The starting design was a nanobody against the UPF0434 protein MCOL_V222778 from Mycobacteriales. No binding was measured, so every structure and outcome here is a computed prediction.

Target: MIDDALLSILVCPDDRGPLVLVGSEWLYNPRLRRAYRIEDGIPVLLIDEARDVGEEEHARIMAEGRPADPR

Starting nanobody: DVQLVESGGGLVHPGGSLRLSCAASGRTSSVHSMGWFRQAPGKDREFVAAILLSGGRTYYADSVQGRFTISRDNDKNSVYLQMNSLKPEDTAVYYCAALGLNVLSSAEYYYDYWGRGTQVTVSS

A model of the two together, with the target as the first chain:
């Protein structure tokens, strides 16, 4: 499990922008649609090993990344 | 703090081999991974290889995969880069770098400590 302090300072190795935690396994860049794996609690921020995320998965991630909003 | 000193650079013919060493000193217990970067004249510095000091997991740039091997010696606080089948395009200043976060990364931005570099020249 990734430490919140570490998560708050991690940035994408490509664009240096913020990352979104997806479940416990991925750090996601919604701007470039790239996901980086967290392996045994260690972020693997390797551009060559990033997973490309398609438009359908991106939409699902962005919808699930928000808490339910009853307004 | 952490100081890194590279050694082992030199001139070698194409197809030859060199072994680079990087000795870490100072507060080495705060270092979680180390790596090698290189910069050829007129080019941006590029990632070569990295190793997690706990467990020894390694990663390599595609351009060196299969020819270079990164390794470590925890007793000597050192990492090594064995470079085989060297090509003229491997000519560069090679830098040792160390990362204090518990992260494995190819992005130089994450590396907190850097050596002065050692020159590797591959030429006939």
């Amino acid at each position: 499990m990734i430490d919140d302090a570490l998560l708050s300072i991690l940035v994408c190795p490509d664009d240096r922008g913020p990352l979104v935690l997806v479940g416990s396994e991925w750090l996601y860049n919604p701007r470039l649609r790239r996901a980086y794996r967290i392996e045994d609690g260690i972020p693997v921020l390797l551009i060559d090993e990033a997973r490309d995320v398609g438009e359908e998965e991106h939409a699902r991630i962005m919808a699930e990344g928000r808490p339910a909003d009853p307004r | 703090d952490v100081q890194l000193v590279e050694s082992g650079g030199g001139l070698v013919h194409p197809g030859g081999s060199l072994r680079l060493s990087c000795a870490a000193s100072g507060r080495t217990s705060s270092v979680h991974s180390m790596g090698w970067f290189r910069q050829a004249p007129g080019k941006d510095r590029e990632f070569v290889a990295a190793i997690l000091l706990s467990g020894g997991r390694t990663y390599y740039a595609d351009s060196v995969q299969g020819r270079f091997t990164i390794s470590r010696d925890n007793d000597k606080n050192s990492v090594y880069l064995q470079m085989n089948s060297l090509k003229p395009e491997d000519t560069a200043v090679y830098y040792c770098a160390a990362l204090g976060l518990n992260v494995l990364s190819s992005a130089e931005y994450y590396y907190d400590y850097w050596g002065r570099g050692t020159q590797v020249t591959v030429s006939s």

Residues are numbered sequentially along each chain, without an antibody numbering scheme. The binder's CDR3 lay along the target's Pro43 to Leu45 stretch, making backbone hydrogen bonds through residues 104 to 106, and also reached the target's Leu6, Ile9, Leu10, Val11, Pro13 and Arg16. CDR2 met the target's Glu39, Ile42, Leu46 and Glu49. Each mutant was compared with the template, meaning the best design so far.

The first edit was Tyr109Asp in CDR3, where the tyrosine had rested against the target's Val11 and Arg16. Given this edit, the binder was predicted to bind about as well as before, and the template stayed. Aspartate lost Val11 but formed a salt bridge with Arg16, which, along with small gains elsewhere, may have compensated.

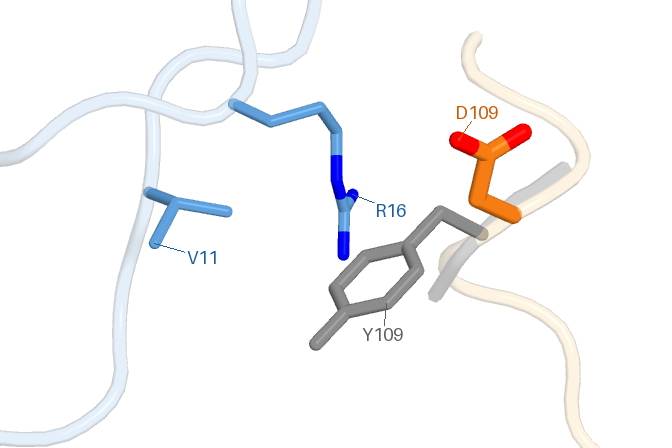
Tyr109Asp beside the target's Val11 and Arg16, with the old side chain gray, the new one orange and target residues blue. Here and below, any dashes link polar atoms that lie close in one sampled model; a bond that most other predictions lack is treated as absent in the text.

Leu101Ile altered a CDR3 residue that lay against the target's helical Leu6 and Ile9. Predicted binding stayed put, so the edit was not kept. Isoleucine touched the same pair, suggesting that this greasy patch accepted either shape.

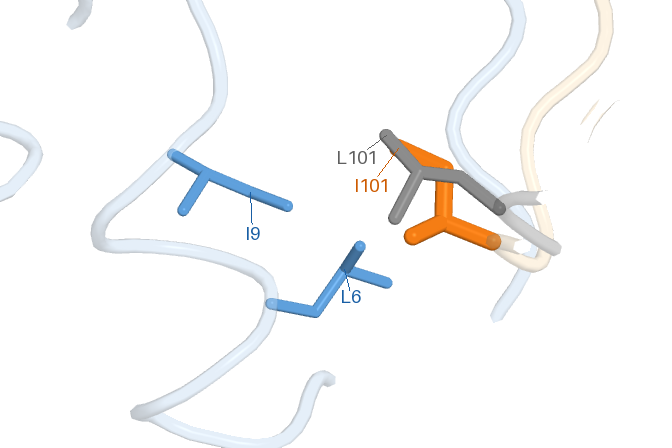
Leu101Ile with the target's Leu6 and Ile9.

Arg57Lys and Tyr110Lys came together. In CDR2, Arg57 had formed a salt bridge with the target's Glu39, while in CDR3, Tyr110 had covered Leu10 and Leu45 and hydrogen-bonded to the Val11 backbone. The modelled association deteriorated, and both were dropped. No reliable pose emerged. Putting a charge between two leucines was a plausible cause, though this pair could not establish it.

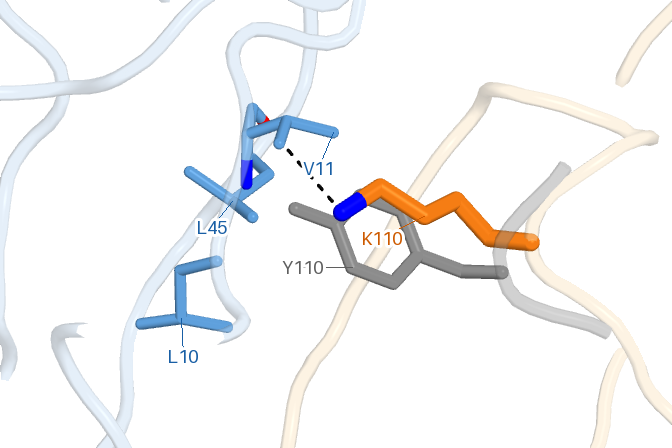
Tyr110Lys with the target's Leu10, Val11 and Leu45.

Leu52Val and Arg57Asn changed CDR2's contacts with the target's Ile42 and Glu39, respectively. Computed affinity held steady, leaving the template unchanged. Valine still reached Ile42, while asparagine found no lasting partner. The binder's Tyr59 picked up a hydrogen bond to Glu39, perhaps offsetting the lost salt bridge.

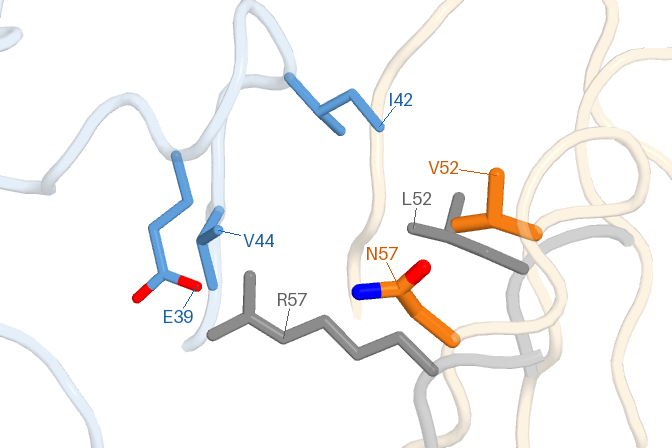
Arg57Asn and Leu52Val with the target's Glu39, Ile42 and Val44.

Ser105Arg replaced a CDR3 serine that sat against the target's Leu45 and hydrogen-bonded to its backbone. The binder was predicted to bind worse, and the edit was discarded. The complex could not be modelled with confidence, possibly because arginine was too long for such a close approach.

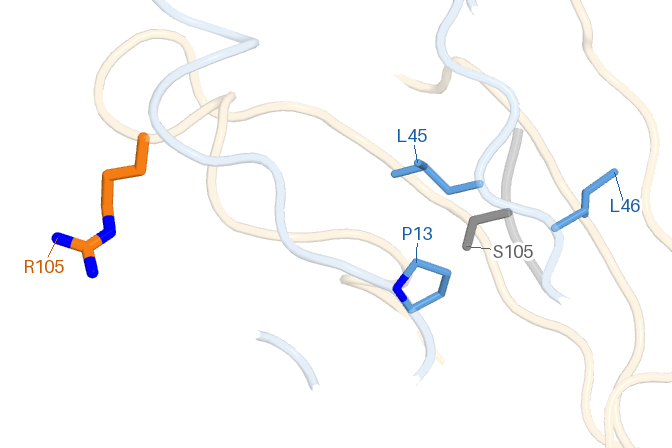
Ser105Arg, laid onto the earlier design's pose, with the target's Pro13, Leu45 and Leu46.

Ser106Val and Tyr109Val were then paired in CDR3. The serine had bonded backbone to backbone with the target's Leu45, and the tyrosine had touched Val11 and Arg16. Predicted binding went down, so neither stayed. Without a dependable pose, the contacts offered no explanation.

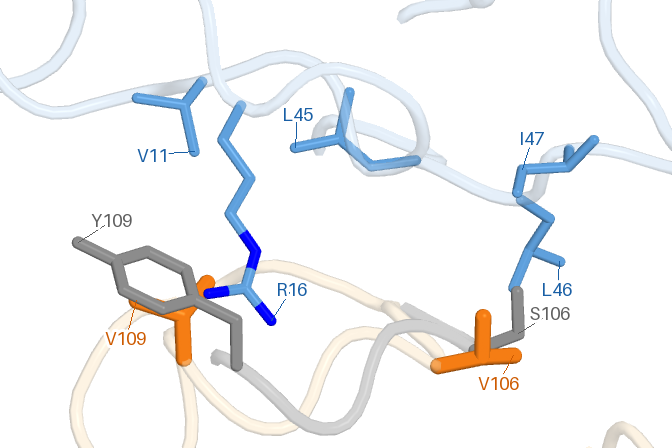
Tyr109Val and Ser106Val with the target's Val11, Arg16, Leu45, Leu46 and Ile47.

Tyr109Phe removed just the hydroxyl from the ring facing the target's Val11 and Arg16. The modelled association improved, and this mutant became the template. Phenylalanine kept both contacts and added Pro13, so the less polar ring probably settled more fully onto that loop.

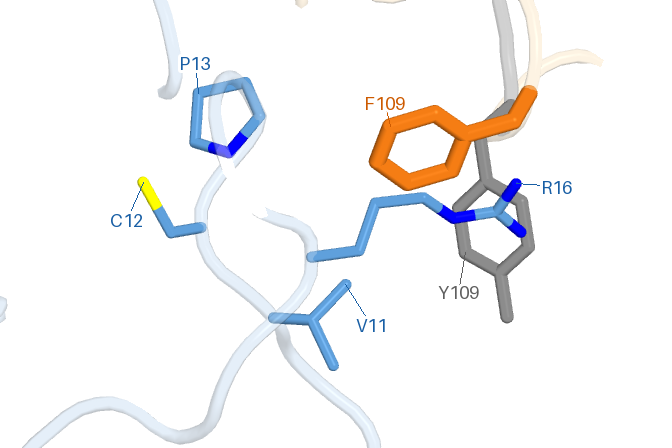
Tyr109Phe with the target's Val11, Cys12, Pro13 and Arg16.

Phe109Ile swapped that ring, now spanning the target's Val11, Pro13 and Arg16, for a branched chain. Computed affinity declined, and phenylalanine stayed. Isoleucine reached only Arg16, and new polar contacts from CDR2 apparently did not make up the loss. Hydrophobicity alone seemed insufficient here.

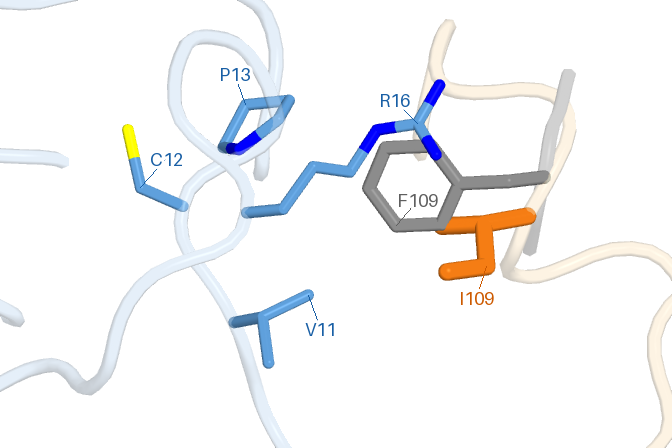
Phe109Ile with the target's Val11, Cys12, Pro13 and Arg16.

Leu101Phe and Ser106Thr enlarged the residue on the target's Leu6 and Ile9 and the one bonded to its Leu45 backbone. Binding was expected to be weaker, so both were dropped. Phenylalanine kept the leucine's partners, while threonine touched Leu46 and lost the backbone bond. Either edit could have been responsible.

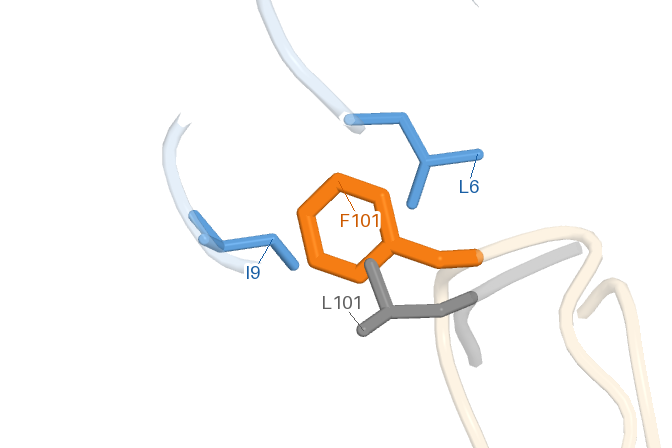
Leu101Phe with the target's Leu6 and Ile9.

Ser106Asn changed that same backbone-bonded serine on its own. Predicted binding went up, making this the new template. Asparagine also traded the Leu45 bond for contact with the target's Leu46, and the binder's Tyr59 gained a hydrogen bond to Asp48. Since threonine had made the same trade, the Leu46 contact alone did not clearly explain the gain.

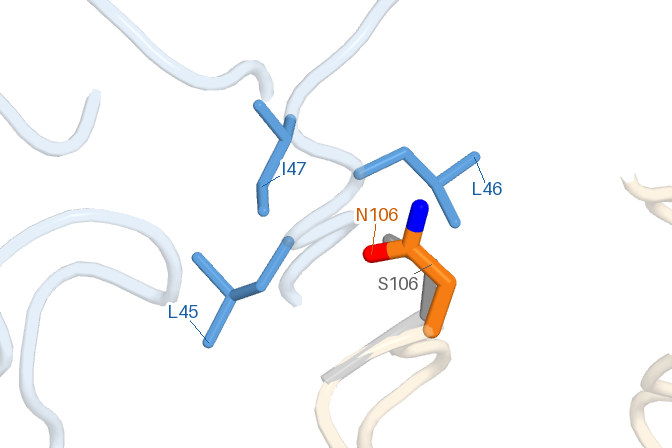
Ser106Asn with the target's Leu45, Leu46 and Ile47.

Phe109Val put a smaller side chain where the ring covered the target's Val11, Pro13 and Arg16. The modelled association deteriorated, and the template was retained. Valine only grazed Val11 and Arg16. Like isoleucine, it probably lacked the ring's reach and had no charge to offer Arg16 instead.

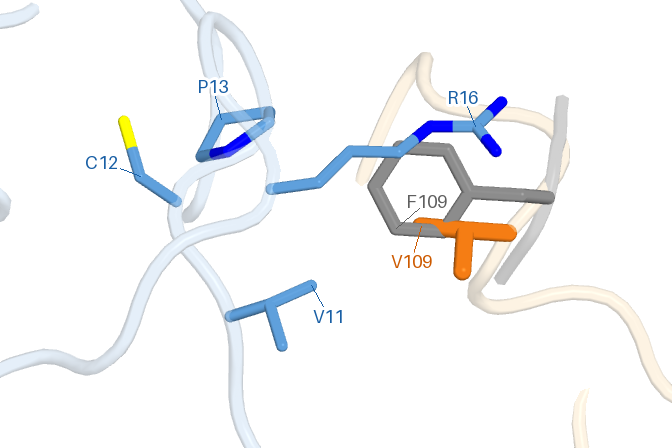
Phe109Val with the target's Val11, Cys12, Pro13 and Arg16.

Arg57Lys was next tried alone. In this template, the arginine bridged to the target's Glu39 and Glu49 but also sat near the like-charged Arg37. Computed affinity held steady, and arginine stayed. Lysine kept only the Glu39 bridge but avoided Arg37, perhaps an even exchange. This pointed to Tyr110Lys as the likelier problem in the earlier pair.

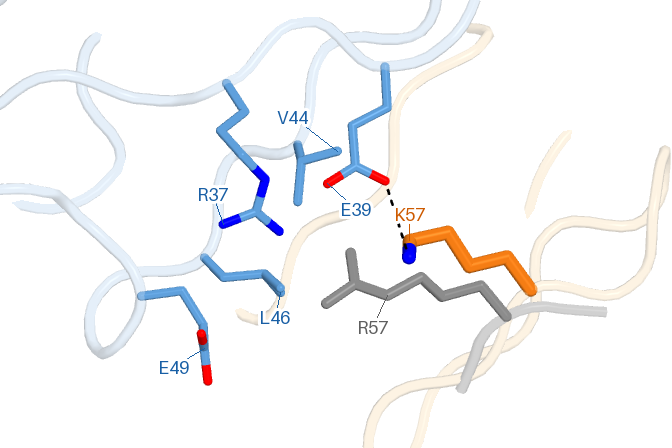
Arg57Lys with the target's Arg37, Glu39, Val44, Leu46 and Glu49.

Leu104Phe and Asn106Tyr placed rings at two CDR3 positions touching the target's Leu46, with Leu104 also backbone-bonded to Pro43 and Leu45. The binder was predicted to bind far worse, and both edits were rejected. Those local contacts survived, but the binder's Tyr59 lost Asp48 and Glu49, and Tyr110 lost its packing on Val11. The added bulk may have shifted the wider interface.

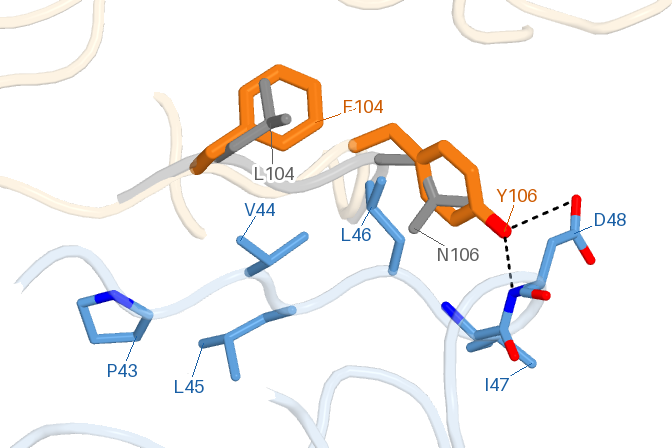
Leu104Phe and Asn106Tyr with the target's Pro43, Val44, Leu45, Leu46, Ile47 and Asp48.

Leu101Glu and Asn106Trp replaced the leucine on the target's Leu6 and Ile9 and the asparagine on Leu46. Predicted binding fell sharply, so neither was kept. No trustworthy pose was found. A carboxylate on a hydrophobic patch and an oversized ring were both reasonable suspects.

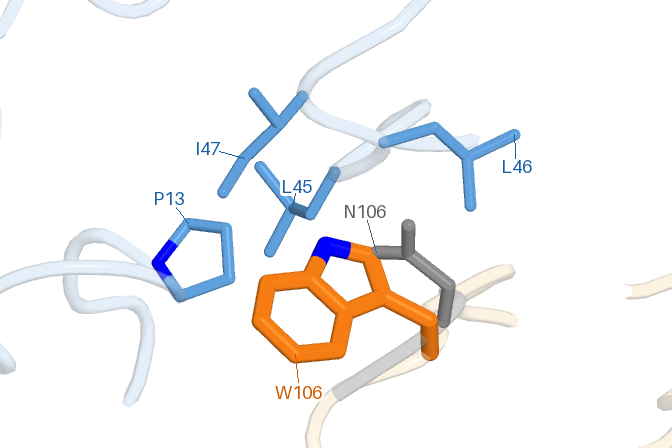
Asn106Trp with the target's Pro13, Leu45, Leu46 and Ile47.

Leu52Val returned alongside Gly55Ile in CDR2. The leucine had touched the target's Ile42, while the glycine had no consistent contact. The modelled association improved, and both edits entered the template. Valine held on to Ile42, and isoleucine brushed Asp40 and Ile42. Extra hydrophobic cover may have helped, but the contact was light and neither edit was tested alone.

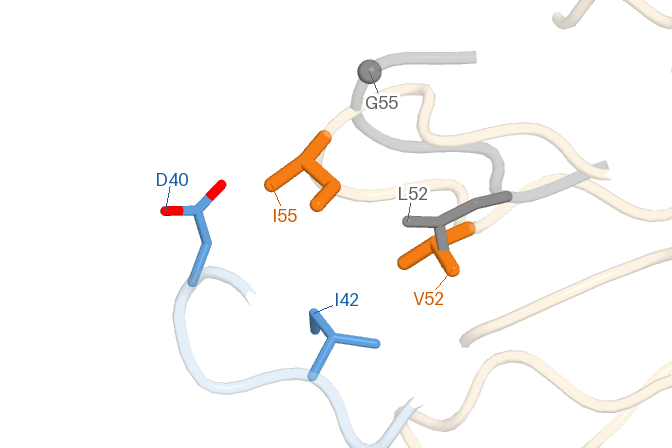
Leu52Val and Gly55Ile with the target's Asp40 and Ile42.

Leu99Ile and Asn106Glu were combined in CDR3. Leu99 had no regular target partner, while Asn106 by now touched Leu46 and hydrogen-bonded to the Ile47 backbone. Computed affinity improved, and both were carried forward. Ile99 still made no steady contact. Glutamate kept the asparagine's interactions and added packing on Ile47, which may have outweighed its proximity to the target's Asp48, although Leu99Ile could have contributed indirectly.

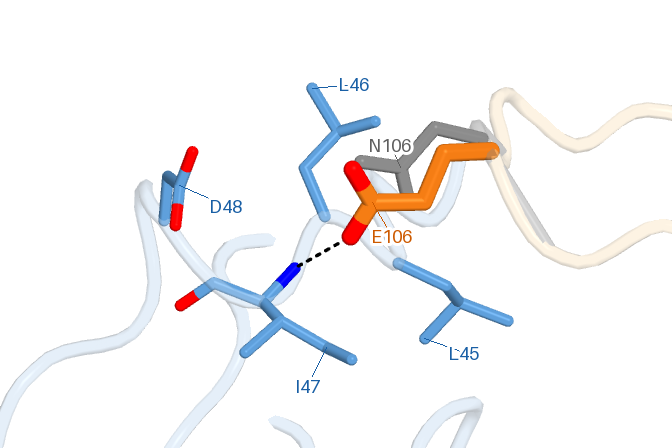
Asn106Glu with the target's Leu45, Leu46, Ile47 and Asp48.

That mutant was the best overall, carrying Leu52Val, Gly55Ile, Leu99Ile, Ser106Glu and Tyr109Phe. It had a confidently modelled interface and was predicted to bind far better than the starting design.

Final nanobody: DVQLVESGGGLVHPGGSLRLSCAASGRTSSVHSMGWFRQAPGKDREFVAAIVLSIGRTYYADSVQGRFTISRDNDKNSVYLQMNSLKPEDTAVYYCAAIGLNVLSEAEFYYDYWGRGTQVTVSS

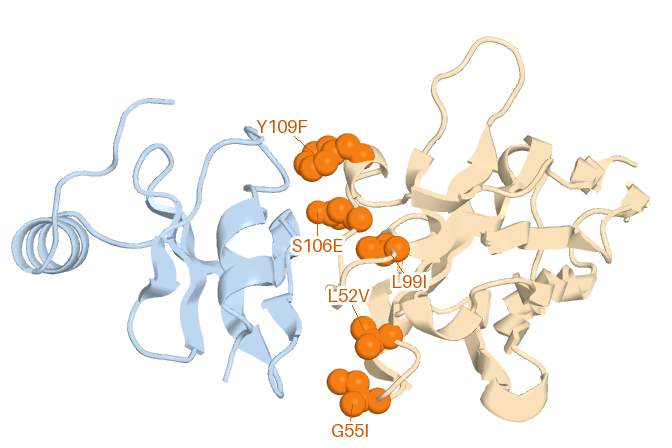
The final complex, with the target pale blue, the binder pale orange and side chains that differ from the start as orange spheres.

For this target, the predictions favored a CDR3 with binder residue 104 backbone-bonded to the target's Pro43 and Leu45, a small serine at 105, and a medium-sized polar side chain, asparagine or glutamate, at 106 beside Leu46 and Ile47. Around that core, they favored leucine or isoleucine at 101 on the target's Leu6 and Ile9, phenylalanine at 109 across Val11, Pro13 and Arg16, and keeping Tyr110 on Leu10 and Leu45. In CDR2, they favored aliphatic residues at 52 and 55 over the target's Ile42, with Tyr59 lying on Leu46 and Glu49, while position 57 was tolerant.

The clearest things to avoid were arginine at binder position 105 and valine or isoleucine at 109. Charges at 101 or 110, rings at 101, 104 or 106, and valine or threonine at 106 also appeared in mutants predicted to bind worse, but only ever alongside another edit.